Student: How does a binder grip a largely helical surface where greasy leucines sit among charged lysines, arginine and carboxylates? The target is an EexN family lipoprotein from Enterobacteriaceae, or possibly one domain of it.

Target sequence: MKSIICFLTLSILFLSGCDEQPKSTEWYKDHPKEMNEKYGECKISGNDTPDCRNAISAYKRTRALEKLESLMNTK

Starting 84-residue minibinder: SEEPNEGDSEETVIVKTIIRTIRIILMPILPTLKKVEKLAKKNKGDKKLSKKLTKIIQALEDDIVPLVKILEKLMAILKELENN

Predicted structure:
Amino acid sequence: MKSIICFLTLSILFLSGCDEQPKSTEWYKDHPKEMNEKYGECKISGNDTPDCRNAISAYKRTRALEKLESLMNTK
Amino acid sequence: SEEPNEGDSEETVIVKTIIRTIRIILMPILPTLKKVEKLAKKNKGDKKLSKKLTKIIQALEDDIVPLVKILEKLMAILKELENN
Repeated sequence: MKSIICFLTLSILFLSGCDEQPKSTEWYKDHPKEMNEKYGECKISGNDTPDCRNAISAYKRTRALEKLESLMNTK
Repeated sequence: SEEPNEGDSEETVIVKTIIRTIRIILMPILPTLKKVEKLAKKNKGDKKLSKKLTKIIQALEDDIVPLVKILEKLMAILKELENN
């Protein structure tokens, strides 16, 4: 009984940490520090998780838009 | 600027011309994208409309990414041509 309750409590804590919903591409675009950190992690690991796909997508879009603005020389 | 100069090689002229063409295509997209982003922000209360506008923004950005990538490669080639 006590071991089962302890196991369930640990599982809930572990699942809460693991069940964090992936951050969207838009979220990462609005949080550049977190985007850059996640991009670096995902690039090294090669993981194909939703969180990594979203962070990589946000990074590529952000860099492309920054490059485009630079090339257009928007004054 | 990627305008052709006198004395440029044929390869340099071609690369500069392609770069200018891609920039002309991309020029109106950036301000349009910013307008759609502003519209999506203004209409956050209408979740159906805001979601559709966000998907349009994502589609436009996905189209921009490969074009900017091609542009970067062409600019690297141009630097190589001008260094020779």

Tutor: In general, it has to cover nonpolar groups without stranding charges away from water. The starting design has no reliably predicted placement on this target. All structures and binding effects here are a prediction model's plausible guesses, not measurements. Each trial changes the best binder so far, the incumbent.

Student: Trial 1 makes R23T in helix 1, with E61Y and V68F in helix 2, none of which has established contacts. Is that expected to enhance or reduce affinity?

Tutor: It is expected to reduce it. The binder still has no settled placement, so contacts cannot explain why.

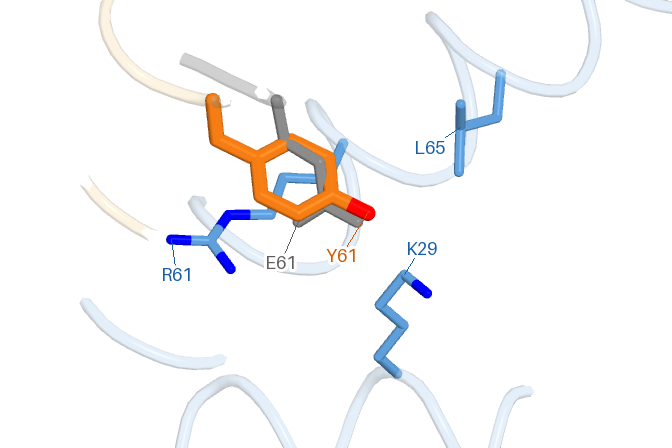
Binder change E61Y near target Lys29, Arg61 and Leu65, with the old side chain gray, the new one orange and target residues blue. The close-ups each come from a single predicted structure, whose polar contacts are dashed; only those that persist from model to model count as bonds in the text.

Student: Trial 2 is T54K, at a helix 2 threonine with no known partner. Is this variant a stronger binder?

Tutor: No, it is predicted to bind about as well. Its placement remains uncertain, and the change is dropped.

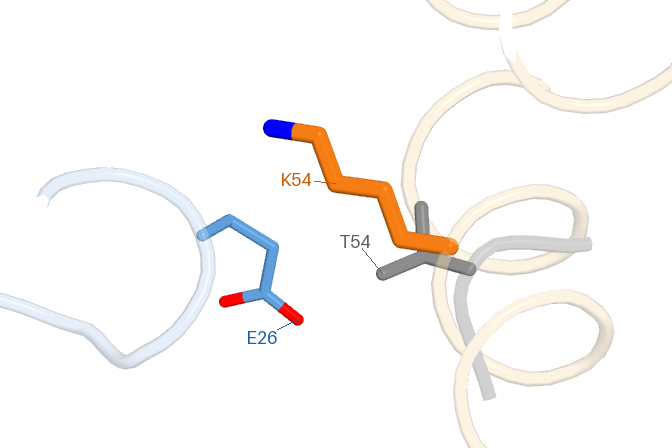
Binder change T54K near target Glu26.

Student: Suppose the incumbent acquires E37I, E61V and E72D in trial 3, replacing glutamates whose partners are unknown. Which way would binding move?

Tutor: Downward, most likely. Two negative charges disappear, but without a dependable complex the cause stays open.

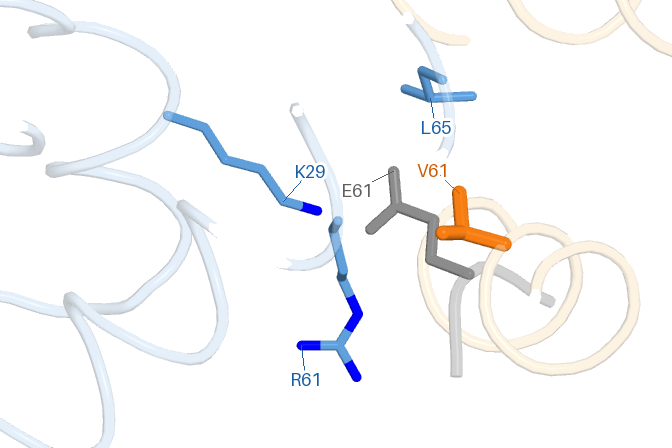
Binder change E61V near target Lys29, Arg61 and Leu65.

Student: Trial 4 puts R23K, L30N and K35A in helix 1, again with no contacts to go on. Should affinity rise or fall?

Tutor: Neither is expected. No definite binding arrangement emerges, and the starting design stays.

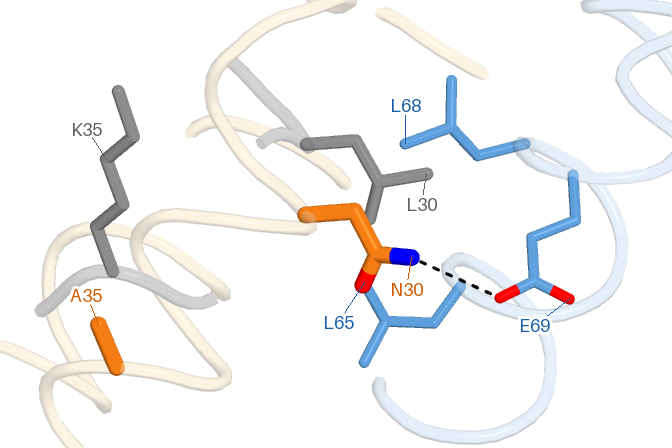
Binder changes L30N and K35A, with target Leu65, Leu68 and Glu69.

Student: Trial 5 makes L33K, E61A and D62Y in the same unplaced binder. Does it bind more strongly?

Tutor: No, it is predicted to be weaker and remains unplaced. Every losing combination so far removes binder Glu61, though none isolates it.

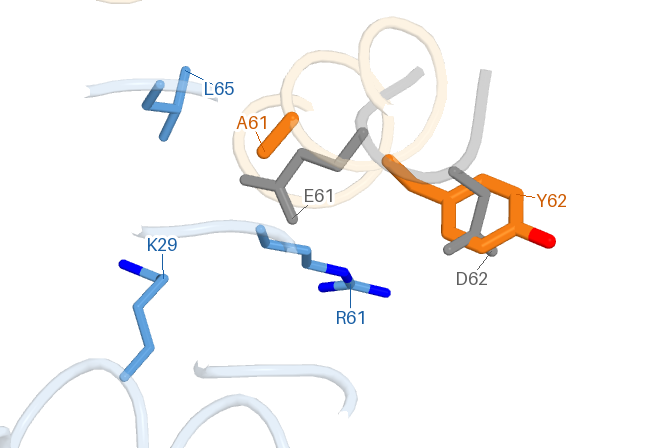
Binder changes E61A and D62Y near target Lys29, Arg61 and Leu65.

Student: Trial 6 is Q58L, at a helix 2 glutamine with no assignable contacts. Where would binding go?

Tutor: Upward, most likely, and this becomes the incumbent. The binder now has a credible placement, with its Leu58 resting against target Arg61 and hydrogen bonding to it through the binder backbone. Leucine plausibly suits the nonpolar stem of that arginine better than polar glutamine does.

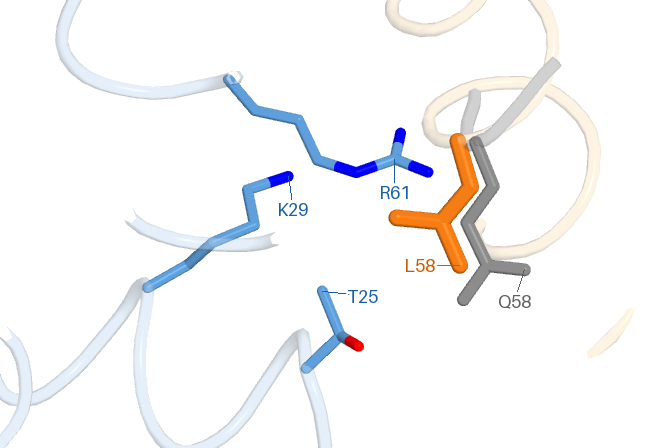
Binder change Q58L near target Thr25, Lys29 and Arg61.

Student: Trial 7 is E2L, in a loop position with no lasting target contact. Is it expected to enhance or reduce affinity?

Tutor: Neither, so it is not kept. The leucine finds no partner either, which probably explains the result. Elsewhere, binder Arg23 gains contact with target Met72, while binder Met75 loses target Leu71.

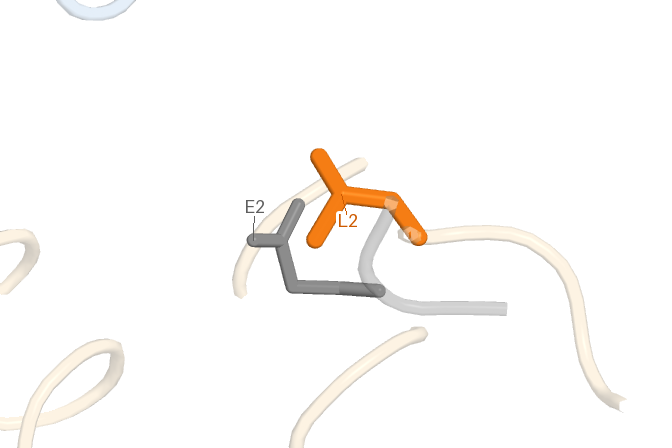
Binder change E2L, with no target residue close enough to draw.

Student: Trial 8 is I64M, where the helix 2 isoleucine touches target Leu65. Is that a stronger binder?

Tutor: No, predicted binding is similar, and isoleucine stays. Methionine reaches target Ala64, Leu65 and Leu68, but binder Leu33 and Glu61 lose their packing against target Leu65. The gains and losses may cancel.

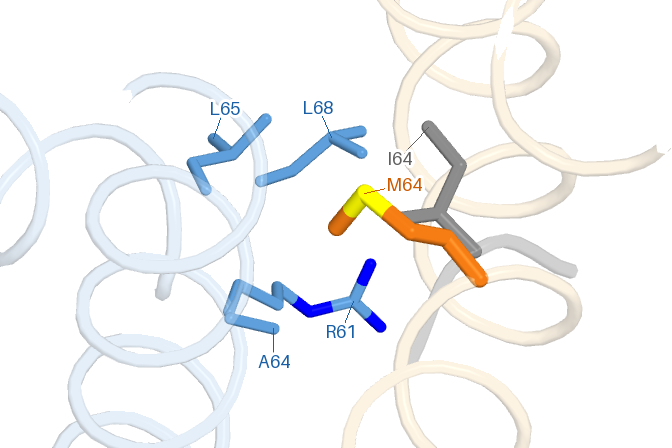
Binder change I64M near target Arg61, Ala64, Leu65 and Leu68.

Student: In the incumbent, binder Glu61 forms salt bridges with target Lys29 and Arg61 and lies against target Arg61 and Leu65. Which way would E61W move binding in trial 9?

Tutor: Sharply downward, most likely. The binder loses its defined placement. Tryptophan offers plenty of nonpolar surface, but presumably cannot replace a carboxylate joining two positive side chains.

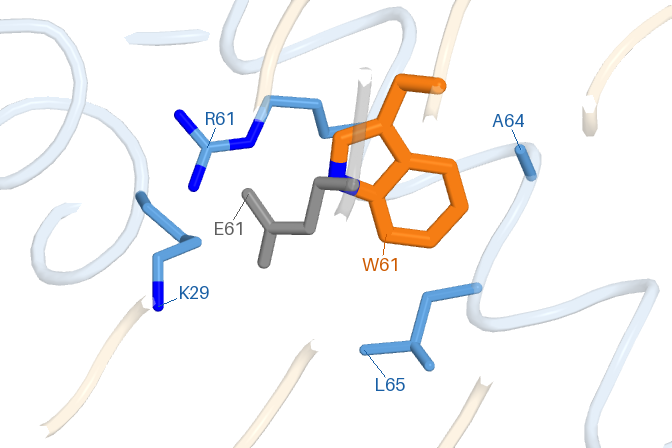
Binder change E61W near target Lys29, Arg61, Ala64 and Leu65.

Student: Trial 10, L58V, replaces the leucine that meets target Arg61. Is it expected to help or hurt affinity?

Tutor: It is expected to hurt, and the complex becomes uncertain. Being nonpolar seems insufficient here: valine has a shorter reach, and its branching near the backbone suits helices less well.

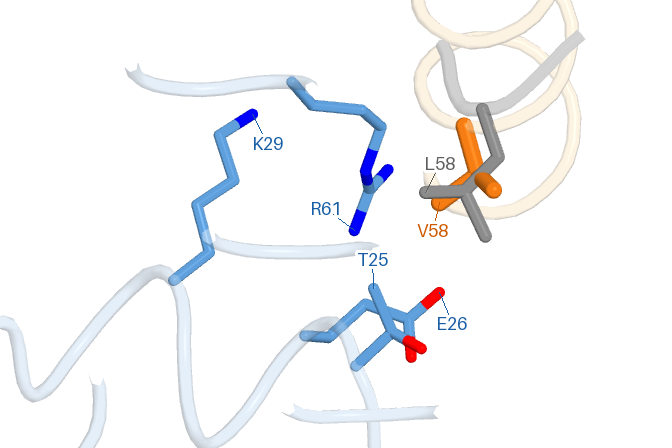
Binder change L58V near target Thr25, Glu26, Lys29 and Arg61.

Student: Trial 11 is E61P, at the glutamate bridging target Lys29 and Arg61. Is this variant stronger?

Tutor: No, it is predicted to be far weaker, with no dependable placement. Proline removes the charge and probably also distorts helix 2, since it lacks a backbone amide hydrogen.

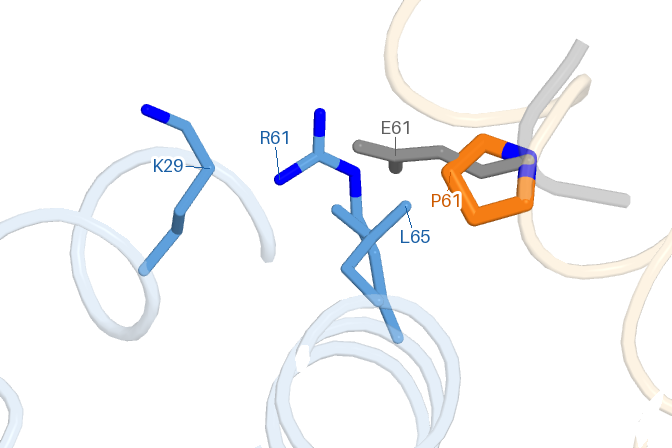
Binder change E61P near target Lys29, Arg61 and Leu65.

Student: If trial 12 gives the incumbent I64Y, at the isoleucine touching target Leu65, where would binding go?

Tutor: A long way down, most likely, and the binder no longer settles on the target. Since flexible methionine is tolerated, tyrosine's rigid ring or polar hydroxyl may fit this space poorly.

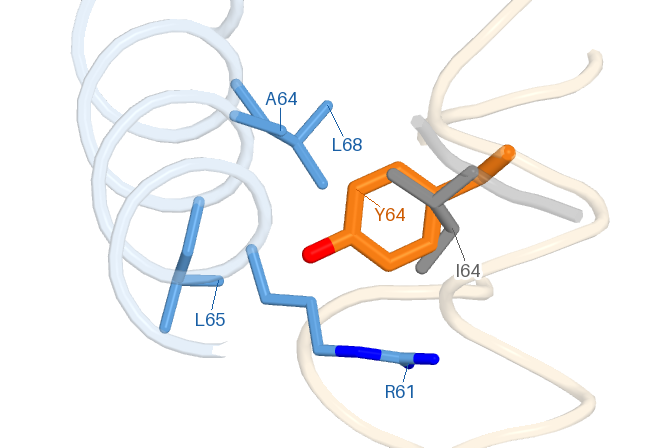
Binder change I64Y near target Arg61, Ala64, Leu65 and Leu68.

Student: Trial 13 is A40R, at a helix 1 alanine with no consistent target contact. Is it expected to enhance or reduce affinity?

Tutor: It is expected to enhance it greatly, and it joins Q58L in the incumbent. Binder Arg40 lies against target Glu26 and forms salt bridges with both that residue and target Asp30, which also pairs with binder Lys44. The long, positive side chain apparently reaches an acidic patch that alanine cannot.

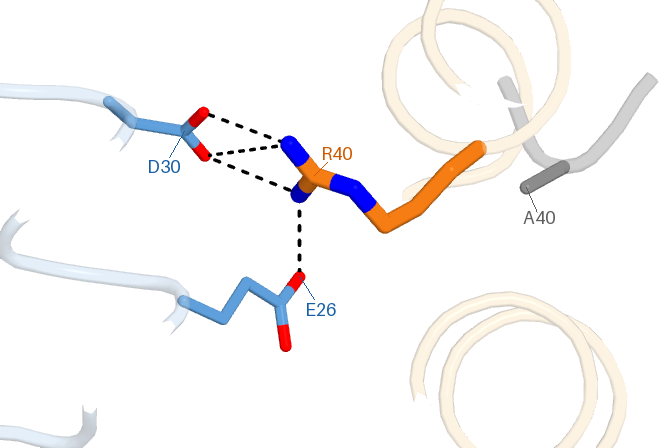
Binder change A40R near target Glu26 and Asp30.

Student: Trial 14 combines R23G, K44Y and T54D. Binder Arg23 hydrogen bonds to the backbone of target Leu71, binder Lys44 reaches from a loop to target Asp30, and binder Thr54 touches and hydrogen bonds to target Glu26. Is the variant stronger?

Tutor: No, it is predicted to be weaker. The glycine and tyrosine hold no contacts, and the aspartate touches target Glu26 without the hydrogen bond. Target Glu26 gains binder Leu58 but loses binder Arg40, and binder Val68 parts from target Leu68. Repulsion between carboxylates may contribute, but the three changes cannot be separated.

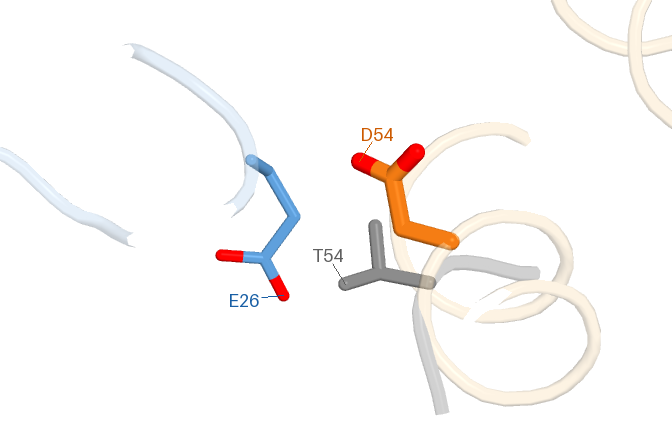
Binder change T54D near target Glu26.

Student: Trial 15 is I57L, at a helix 2 isoleucine that only grazes target Lys29. Which way would binding move?

Tutor: Downward, most likely. The leucine makes no stable contact, binder Leu33 loses target Leu65, and binder Arg40 loses its salt bridge to target Glu26. Isoleucine's shape may help position other interface residues.

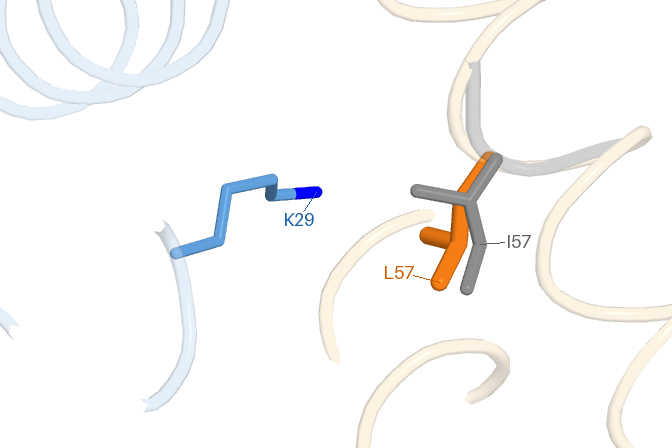
Binder change I57L near target Lys29.

Student: Trial 16 combines M27Q, T54I and V65M. Binder Met27 touches target Met72, binder Thr54 touches and hydrogen bonds to target Glu26, and binder Val65 meets target Arg61 and Ala64. Should affinity rise or fall?

Tutor: It is expected to rise, and all three are kept. The glutamine still touches target Met72. The isoleucine gives up the hydrogen bond but packs against target Glu26 and Lys29, and the methionine adds target Lys60 to valine's contacts. Binder Arg23 also gains a hydrogen bond to the backbone of target Thr74. Broader packing may be the reason, though no single change can take the credit.

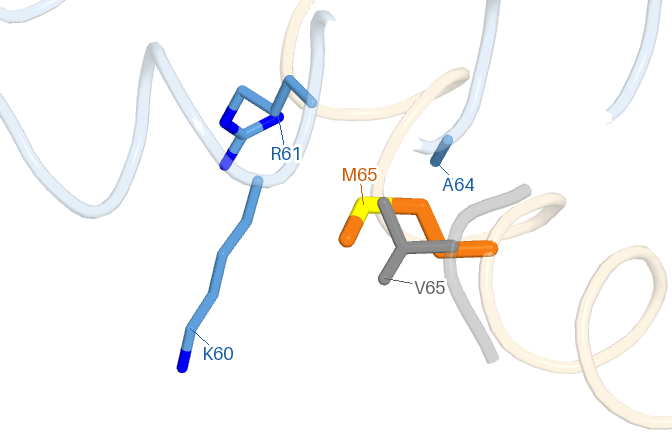
Binder change V65M near target Lys60, Arg61 and Ala64.

Student: Which design is best overall?

Tutor: The one carrying M27Q, A40R, T54I, Q58L and V65M. It has a confidently modelled interface and is predicted to bind far better than the start.

Its sequence: SEEPNEGDSEETVIVKTIIRTIRIILQPILPTLKKVEKLRKKNKGDKKLSKKLIKIILALEDDIMPLVKILEKLMAILKELENN

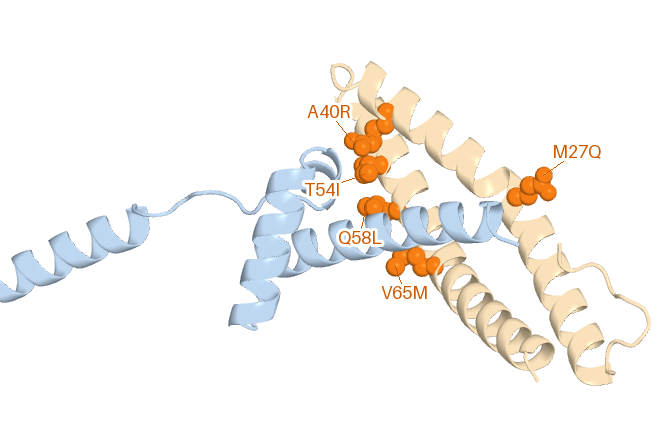
The whole final complex, with the target pale blue, the binder pale orange and side chains that differ from the start as orange spheres.

Student: So what does this target want from a binder?

Tutor: The predictions favor matched charges beside nonpolar packing. Single changes best support binder Arg40 facing target Glu26 and Asp30, binder Glu61 bridging target Lys29 and Arg61, and binder Leu58 against that arginine. They also favor isoleucine at binder position 57, and isoleucine or methionine at 64.

Other features appear in the model but are not isolated. Binder Leu26, Gln27, Leu30, Val68, Leu71 and Met75 cover the patch formed by target Leu68, Leu71 and Met72, while binder Ile54 and Met65 pack against charged side chains. Binder Lys34, Glu37, Lys44, Asp62 and Glu72 pair with target Glu69, Lys29, Asp30, Arg61 and Lys67, respectively, and binder Arg23 holds the target's backbone.

In the binder, the predictions argue against losing the carboxylate at 61, placing tyrosine at 64, or assuming that similar nonpolar side chains are interchangeable at 57 and 58.